The target is the protein component of ribonuclease P from Candidatus Kaiserbacteria, part of the enzyme that trims precursor transfer RNAs. The site spans helices, strands and loops, and mixes hydrophobic side chains with many positively charged arginines and lysines.

Target sequence: MTRDVRLKRADVAAFGRPSKRFHGALFSLSVAPLPPVRQWAYACIVSKRVAGKATHRNRIKRRCREAARRSLKEFPPQKPAALVFRAKEAAGEATFADIDADVRALVDKIARTGYNLSQ

The binder is a nanobody that begins without a reliably modelled position on the target.

Starting sequence: EVQLVESGGGLVQAGGSLRLSCVASGIDVEDDFMAWYRQPPGNERDWVATILDDDLYYADSVKGRFTVSRDNAKNTLYLQMNSLEPEDTATYYCWDFQSNIWGQGTLVTVSS

Here is the predicted structure of the unmutated complex.
Amino acid sequence: MTRDVRLKRADVAAFGRPSKRFHGALFSLSVAPLPPVRQWAYACIVSKRVAGKATHRNRIKRRCREAARRSLKEFPPQKPAALVFRAKEAAGEATFADIDADVRALVDKIARTGYNLSQ
Amino acid sequence: EVQLVESGGGLVQAGGSLRLSCVASGIDVEDDFMAWYRQPPGNERDWVATILDDDLYYADSVKGRFTVSRDNAKNTLYLQMNSLEPEDTATYYCWDFQSNIWGQGTLVTVSS
């Protein structure tokens, strides 16, 4: 069974309510409940303020998505989670190793401490 | 400081159309995560539509009738509402995910 890790319509609707937000050096991570059909889904956002050229933004997005994929396999969330990573300006100058480390730390944090968005 | 100002609401007959605008300051609407919500009279705020990067998402009740778009030069998010129904009557709010700021809302009334 192949996981679809993309955010779907119901997933994005959950973000219009209070959500837990976590901060790393390069990314912020927002987390919302996900229907139990999938264990996780995620998106990575990189604005023009982070990188002016679209090719550069796409490189950062790909690095973030790959880091999230690996980290979520290693540190799966305790409850199904929808995750949105948003690059901070510092991500524009970051190496892939730096991006991977920051994303991994954020994912590990929610897996270890959990989150409670329904209350 | 982030501010969102909605406009374009009003009274319209069922089957009609309206375009709502959300003018943003303090953020760029381009490549952002923003949404439209609505609050029917006496009810909770309901999700309507989201733009996340280049992806568009719509609630089932509005899919095919409502369209979100951006004008980056005017830093404005739009909601084009077609084939309006009385159940679309609500105050419509623009929301920015990053800042968690809401606009003041714009009232849409759809009469039968």
């Amino acid at each position: 069974m192949t996981r679809d890790v993309r955010l779907k319509r119901a997933d994005v609707a959950a973000f219009g309510r209070p959500s837990k937000r976590f901060h790393g050096a390069l990314f912020s991570l927002s987390v919302a409940p996900l229907p139990p059909v999938r264990q996780w889904a995620y998106a990575c956002i990189v604005s023009k303020r982070v990188a002016g050229k679209a090719t550069h933004r796409n490189r950062i997005k790909r690095r973030c998505r790959e880091a999230a994929r690996r980290s979520l396999k290693e540190f799966p969330p305790q409850k199904p989670a929808a995750l949105v990573f948003r690059a901070k300006e510092a991500a524009g100058e970051a190496t892939f190793a730096d991006i991977d480390a920051d994303v991994r730390a954020l994912v590990d944090k929610i897996a270890r401490t959990g989150y409670n968005l329904s209350q | 400081e982030v501010q969102l100002v909605e406009s374009g609401g009003g009274l319209v007959q069922a089957g009609g159309s309206l375009r709502l605008s959300c003018v943003a300051s303090g953020i760029d609407v381009e490549d952002d995560f923003m949404a439209w919500y609505r609050q029917p009279p006496g009810n909770e705020r309901d999700w309507v539509a989201t733009i996340l990067d280049d992806d568009l998402y719509y609630a089932d009740s509005v899919k095919g009738r409502f369209t979100v778009s951006r004008d980056n030069a005017k830093n404005t998010l739009y909601l084009q509402m077609n084939s309006l129904e009385p159940e679309d009557t609500a105050t419509y709010y623009c929301w920015d995910f990053q800042s968690n700021i809401w606009g003041q809302g714009t009232l849409v009334t759809v009469s039968s």

All structures and binding outcomes here are inferred by computation rather than observed in experiments. Residues are numbered sequentially along each chain, not by an antibody scheme. Each variant is made from, and compared with, the best design so far, called the template.

What happens when the binder takes phenylalanine 33 to methionine in its CDR1 loop and glutamine 98 to aspartate in CDR3?

Prediction: The variant scores above the starting design and becomes the template. A defined pose emerges, with Met33 against target Phe15. Binder Asp98 forms a salt bridge with target Arg86 and a backbone hydrogen bond to target Arg21. A flexible hydrophobic chain suits an aromatic neighbour and an acid suits arginine, so either substitution could be responsible.

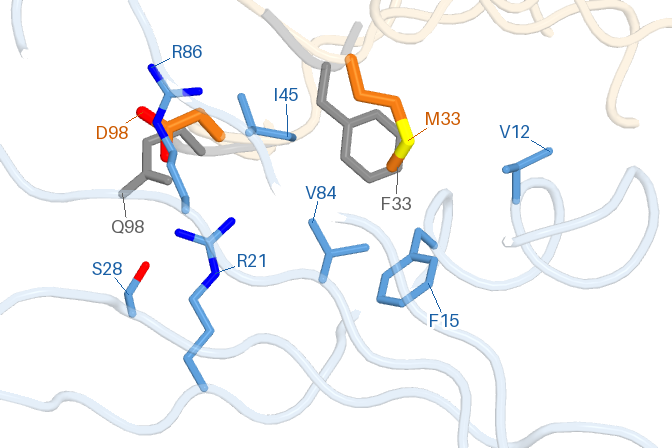
Phenylalanine 33 to methionine and glutamine 98 to aspartate, with old side chains gray, new ones orange, and target residues including Phe15, Arg21 and Arg86 blue. Dashes in these pictures mark polar contacts in a single prediction; only those that persist from model to model count as bonds in the text.

How does methionine 33 to valine fare alongside tyrosine 57 to asparagine in CDR2?

Prediction: This pair scores far below the template, with no dependable pose. In the template, Tyr57 lies against target Lys8 and Val12 and hydrogen-bonds to the backbone of target Leu7. Asparagine may be too short to do the same, just as valine may not reach target Phe15.

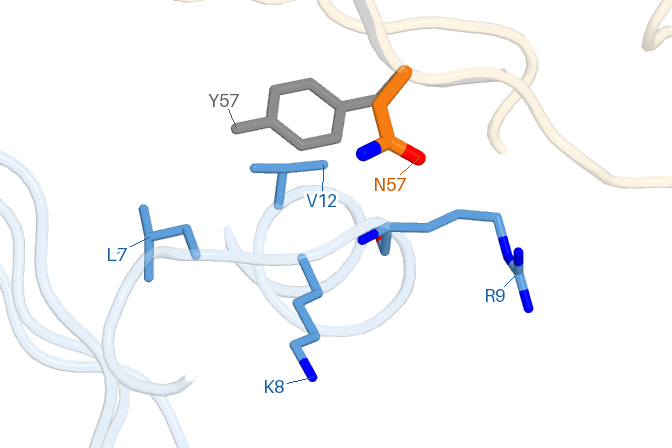
Tyrosine 57 to asparagine, laid onto the template's pose beside target Leu7, Lys8, Arg9 and Val12.

What about glutamate 30 to lysine in CDR1, with tyrosine 58 to phenylalanine in CDR2?

Prediction: The result scores far below the template, and its placement becomes uncertain. Binder Glu30 normally forms a salt bridge with target Lys48, whereas Tyr58 only grazes target Arg9. Bringing two positive charges together is the likelier cause, though it is not tested alone.

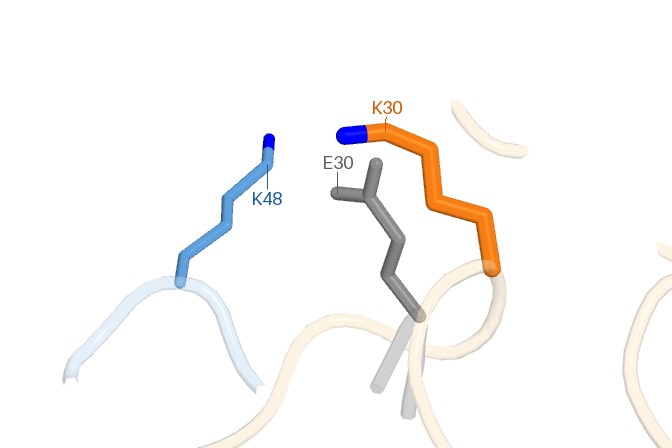
Glutamate 30 to lysine beside target Lys48.

Suppose the substitutions are tyrosine 58 to methionine and, in CDR3, phenylalanine 97 to histidine?

Prediction: The variant scores about level with the template, which is kept. Binder Phe97 touches target Phe15, Ser30, Ile45 and Val84. Histidine gives up Ile45 but hydrogen-bonds to Ser30, while binder Met33 gains target Val12, so gains and losses may cancel. Met58, like the tyrosine, only brushes target Arg9.

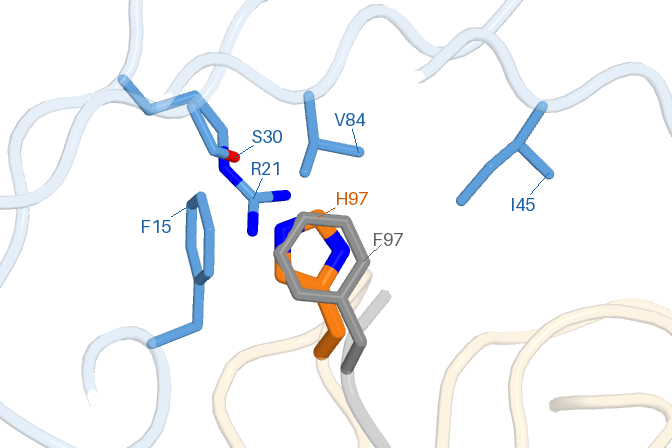
Phenylalanine 97 to histidine among target Phe15, Arg21, Ser30, Ile45 and Val84.

What follows from alanine 59 to isoleucine in CDR2 and phenylalanine 97 to methionine?

Prediction: Together they score below the template. Met97 keeps target Phe15 and Val84 but loses Ser30, Ile45 and the backbone hydrogen bond to Arg21. Ile59 loses alanine's faint contact with target Arg9. A new contact between binder Met33 and target Val12 apparently does not compensate.

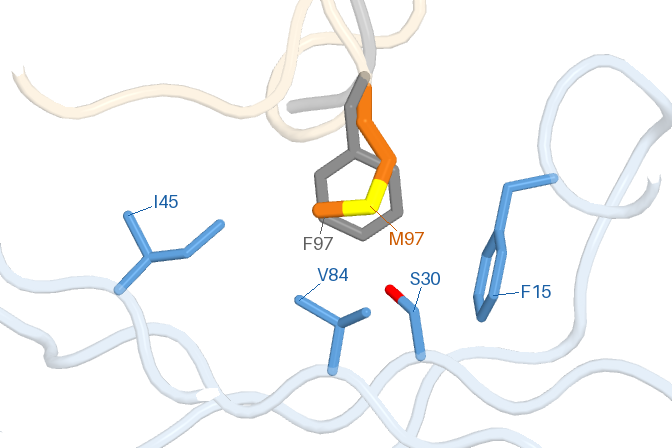
Phenylalanine 97 to methionine among target Phe15, Ser30, Ile45 and Val84.

How does the binder respond to glutamate 30 to threonine plus phenylalanine 97 to serine?

Prediction: It scores far below the template and cannot be placed reliably. Threonine lacks the charge that pairs with target Lys48, and serine fills little of the space beside target Phe15 and Val84. Two separate parts of the interface probably suffer at once.

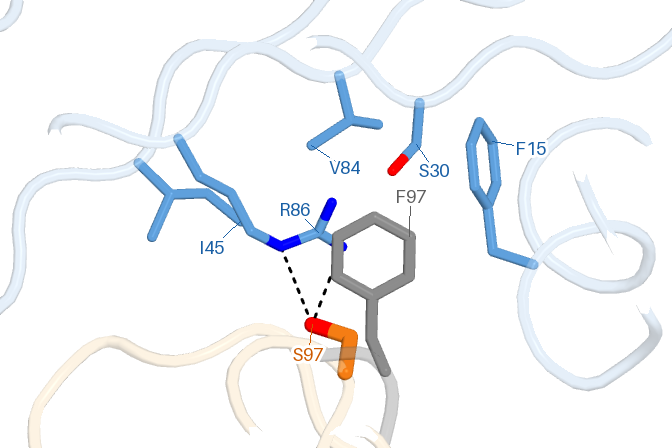
Phenylalanine 97 to serine near target Phe15, Ser30, Ile45, Val84 and Arg86.

Within CDR2, what is the effect of threonine 50 to serine and leucine 52 to valine?

Prediction: The variant scores far below the template, without a settled pose. The template's Thr50 rests on target Val12 and its Leu52 on target Ile45. Each substitution removes just one carbon, which suggests that at least one of these hydrophobic contacts depends on a close fit.

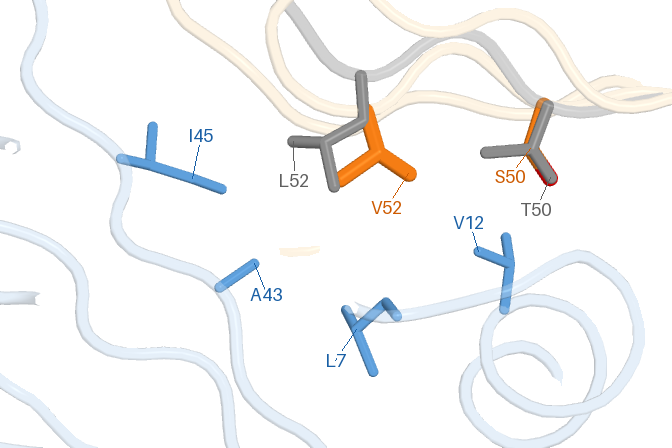
Threonine 50 to serine and leucine 52 to valine near target Leu7, Val12, Ala43 and Ile45.

What if the substitutions are aspartate 53 to glutamate in CDR2 and aspartate 98 to glutamate?

Prediction: This variant scores below the template. Binder residue 53 still forms a salt bridge with target Lys61, and residue 98 keeps its interactions with target Arg86 and Arg21. The contacts do not explain the drop.

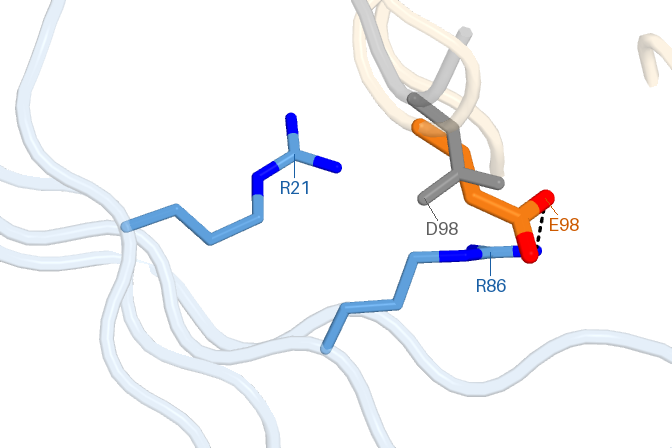
Aspartate 98 to glutamate beside target Arg21 and Arg86.

Where does threonine 50 to serine lead when paired with tyrosine 57 to glutamine?

Prediction: The pair scores far below the template, leaving the pose in doubt. Both original side chains touch target Val12. Serine and glutamine can still form hydrogen bonds, but they lack the methyl group and the ring that plausibly cover this hydrophobic spot.

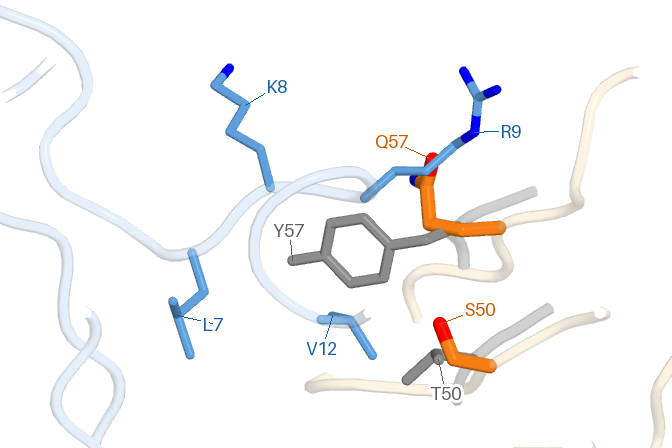
Threonine 50 to serine and tyrosine 57 to glutamine near target Leu7, Lys8, Arg9 and Val12.

How do tyrosine 57 to glutamate and tyrosine 58 to phenylalanine compare with the template?

Prediction: They score far below it, and no convincing pose remains. An acid might seem a match for target Lys8 and Arg9, but charge apparently cannot replace the packing and hydrogen bond of binder Tyr57. The hydroxyl lost at position 58 could also contribute.

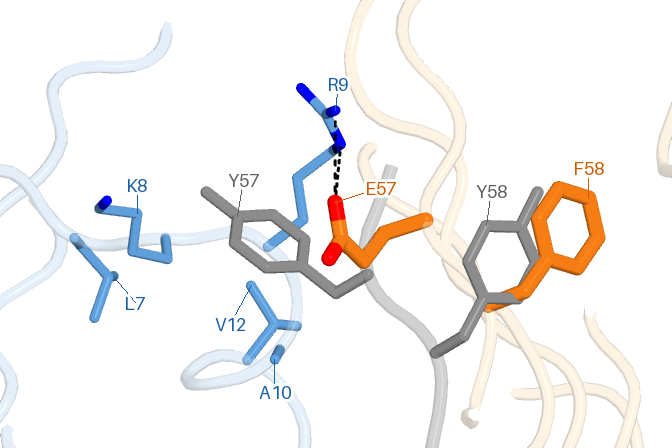
Tyrosine 57 to glutamate and tyrosine 58 to phenylalanine near target Leu7, Lys8, Arg9 and Val12.

What comes of tyrosine 57 to isoleucine with tryptophan 95 to glutamine in CDR3?

Prediction: The design scores far below the template and has no clear placement. The template's Trp95 lies over target Phe15 and Gly16, where glycine's lack of a side chain lets a flat ring approach the backbone. Removing both aromatic rings probably costs too much contact surface.

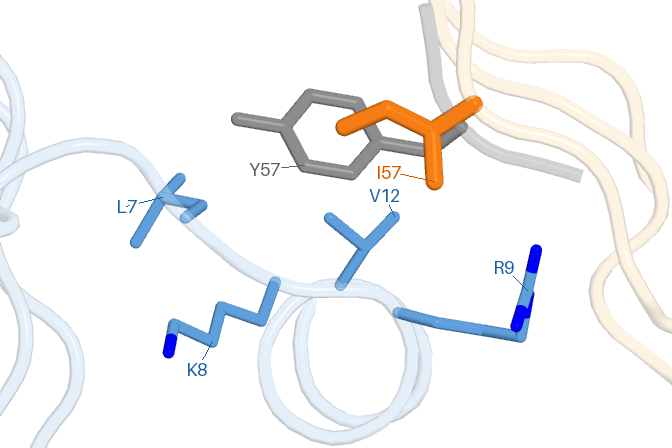
Tyrosine 57 to isoleucine beside target Leu7, Lys8, Arg9 and Val12.

And tyrosine 57 to valine, combined with alanine 59 to glycine?

Prediction: This combination scores far below the template, its pose unresolved. Valine is hydrophobic but has neither tyrosine's reach nor a hydroxyl for the backbone of target Leu7. Binder Ala59 hardly meets target Arg9, though glycine there may loosen the chain.

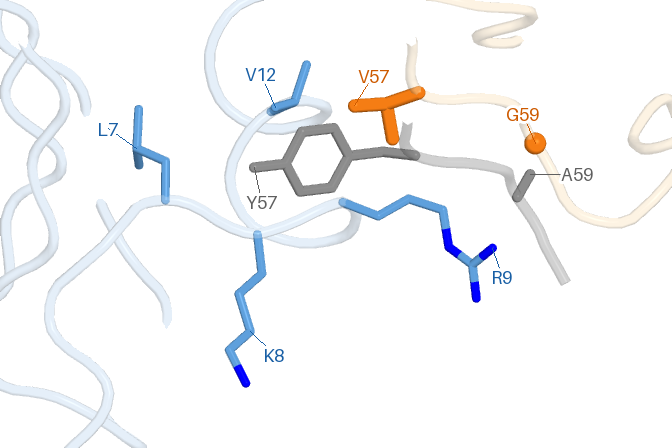
Tyrosine 57 to valine and alanine 59 to glycine near target Leu7, Lys8, Arg9 and Val12.

What do leucine 52 to isoleucine and tyrosine 58 to phenylalanine do together?

Prediction: They score below the template, and the pose is no longer trustworthy. Isoleucine branches closer to the backbone than leucine, which may alter the fit against target Ile45. Binder Tyr58 has little target contact, but its substitution cannot be ruled out as a cause.

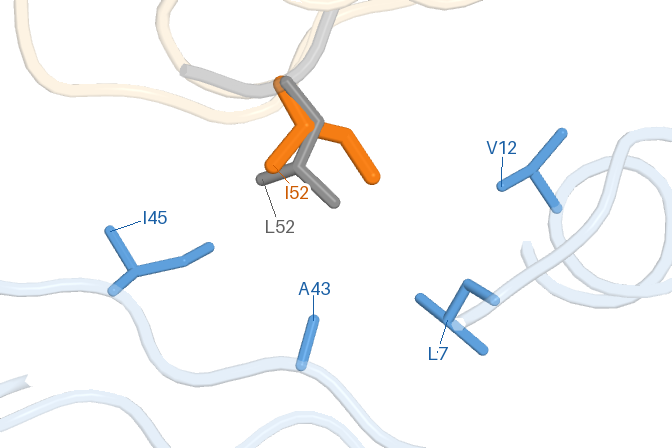
Leucine 52 to isoleucine near target Leu7, Val12, Ala43 and Ile45.

How does a variant with aspartate 53 to asparagine and phenylalanine 97 to asparagine fare?

Prediction: It scores far above the template, and both substitutions are carried forward. Asn53 exchanges the salt bridge with target Lys61 for a hydrogen bond to the backbone of target Cys44. Asn97 gives up the ring's packing, keeps its backbone hydrogen bond to target Arg21, and adds side-chain hydrogen bonds to target Arg21 and Ser30.

Elsewhere, binder Met33 gains target Val12 and Val84, and binder Asp28 packs against target Arg49. Hydrogen bonds from binder Asp31 to the target's Lys48 backbone and from the binder's Asp98 backbone to target Arg21 disappear. One reading is that Asn97 satisfies the polar neighbours while Met33 takes over some hydrophobic packing, but neither substitution is isolated.

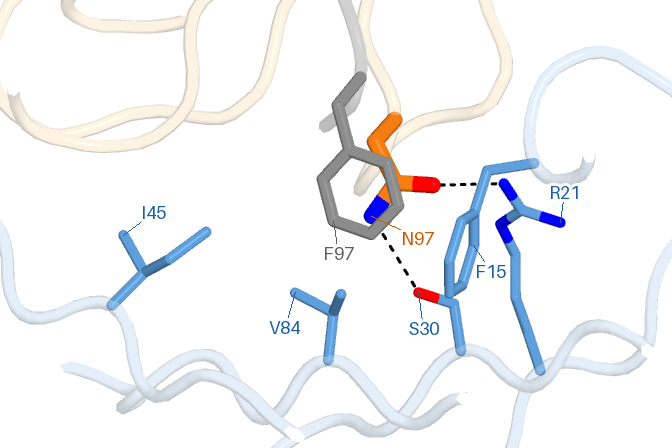
Phenylalanine 97 to asparagine among target Phe15, Arg21, Ser30, Ile45 and Val84.

On this new template, what results from tyrosine 57 to threonine and tryptophan 95 to alanine?

Prediction: The variant scores far below it and loses its defined pose. The template's Tyr57 covers target Lys8, Arg9 and Val12, and its Trp95 covers target Phe15 and Gly16. Such small replacements probably leave both patches bare.

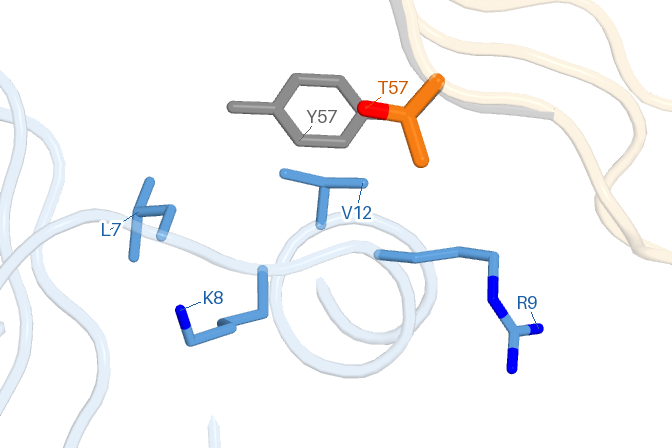
Tyrosine 57 to threonine, laid onto the template's pose beside target Leu7, Lys8, Arg9 and Val12.

What is the outcome of glutamate 30 to aspartate with leucine 52 to isoleucine?

Prediction: These substitutions score below the template. The shorter Asp30 keeps the salt bridge with target Lys48 but stops packing against it, and binder residue 52 shifts from target Ala43 to Ile45. Binder Asp28 and Met33 also lose packing with target Arg49 and Val12, respectively. Shape seems to matter even when charge and hydrophobicity are preserved.

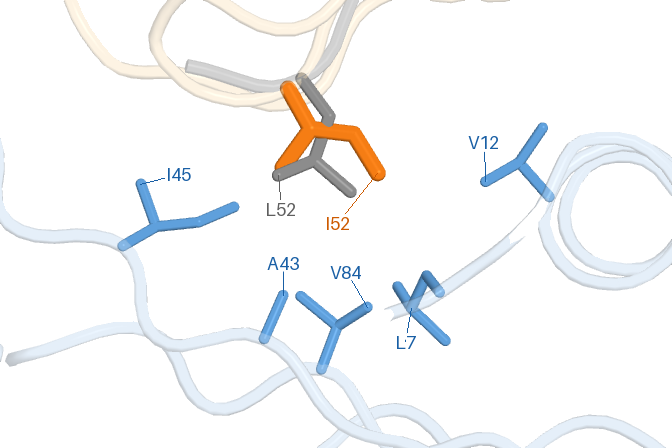
Leucine 52 to isoleucine near target Val12, Ala43, Ile45 and Val84.

How about aspartate 32 to glutamate in CDR1, together with threonine 50 to isoleucine?

Prediction: The pair scores far below the template, with no reliable placement. In the template, Asp32 forms a salt bridge with target Arg86 and Thr50 sits against target Val12. Both replacements are larger, so either may crowd a spot that already fits closely.

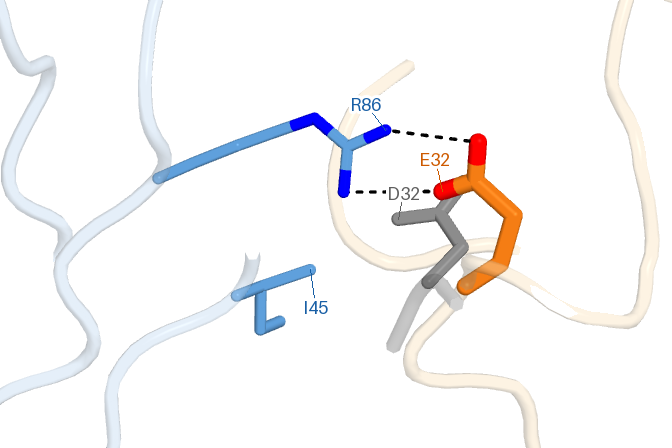
Aspartate 32 to glutamate near target Ile45 and Arg86.

What happens in CDR2 with asparagine 53 to glutamate and aspartate 55 to asparagine?

Prediction: The variant scores far above the template and replaces it. Glu53 trades the hydrogen bond to target Cys44 for a salt bridge with Lys61 and packing against Ile45, a double role that suits its longer chain. Binder residue 55 has no lasting target contact before or after, though it may act indirectly.

In CDR1, Asp28 gains a salt bridge and a backbone hydrogen bond with target Arg86, while Glu30 gives up its packing and salt bridge with target Lys48 and rests against Ser47. Glu53 also appears in an earlier, lower-scoring variant, alongside Phe97 and Glu98, so any benefit seems to depend on context.

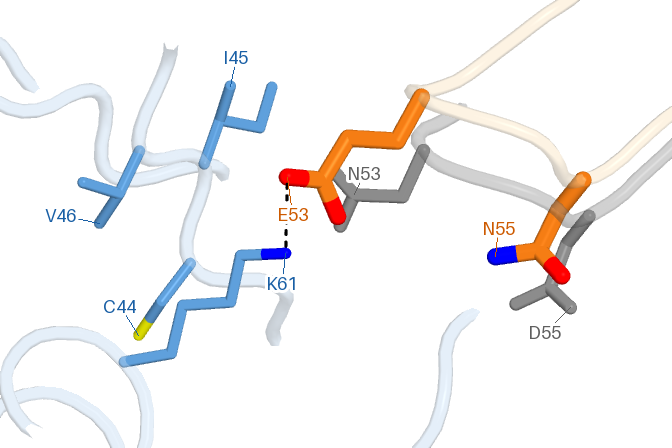
Asparagine 53 to glutamate and aspartate 55 to asparagine near target Cys44, Ile45, Val46 and Lys61.

In CDR1, what do aspartate 28 to asparagine and valine 29 to threonine bring?

Prediction: They score far below the template, which stays in place. Asn28 loses the salt bridges with target Arg49 and Arg86, leaving packing and a backbone hydrogen bond with Arg49 alone. Binder residue 29 moves its faint contact from target Arg86 to Arg49. Binder Glu30 also lets go of target Ser47 and the Lys48 backbone, and binder Met33 of target Val84. The missing negative charge is a plausible cause, though Thr29 may reshape the loop too.

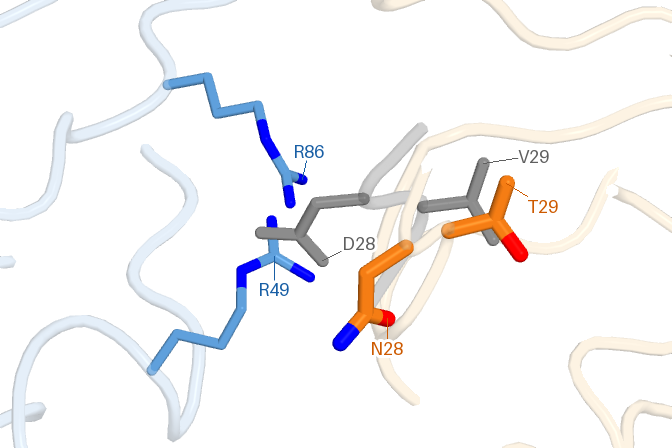
Aspartate 28 to asparagine and valine 29 to threonine beside target Arg49 and Arg86.

The best design overall is the last template, which differs from the start by Met33, Glu53, Asn55, Asn97 and Asp98. It scores far above the starting design, and its interface is modelled with confidence.

Final sequence: EVQLVESGGGLVQAGGSLRLSCVASGIDVEDDMMAWYRQPPGNERDWVATILEDNLYYADSVKGRFTVSRDNAKNTLYLQMNSLEPEDTATYYCWDNDSNIWGQGTLVTVSS

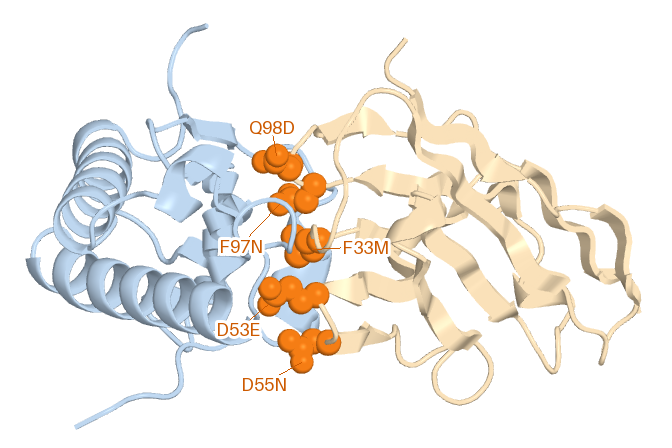
The whole final complex, with the target pale blue, the binder pale orange and side chains that differ from the start as orange spheres.

Against this target, the predictions favor acidic side chains facing the basic ones: binder Asp28 and Glu30 at target Arg49, binder Asp28, Asp32 and Asp98 at target Arg86, and binder Glu53 at target Lys61. They also favor closely fitted packing, with binder Met33, Thr50 and Leu52 covering target Val12, Phe15, Ala43, Ile45 and Val84. Aromatic rings appear suited to binder positions 57 and 95, supported by framework Tyr37, Trp47 and Trp102. At position 97, the favored designs carry an asparagine that hydrogen-bonds to target Arg21 and Ser30.

The predictions argue against replacing binder Tyr57 or Trp95, removing the negative charge at 28 or 30, and changing the size or branching at 32, 50 or 52. Because every variant carries two substitutions, these preferences are inferred from pairs, and the most often repeated is the one for tyrosine at 57.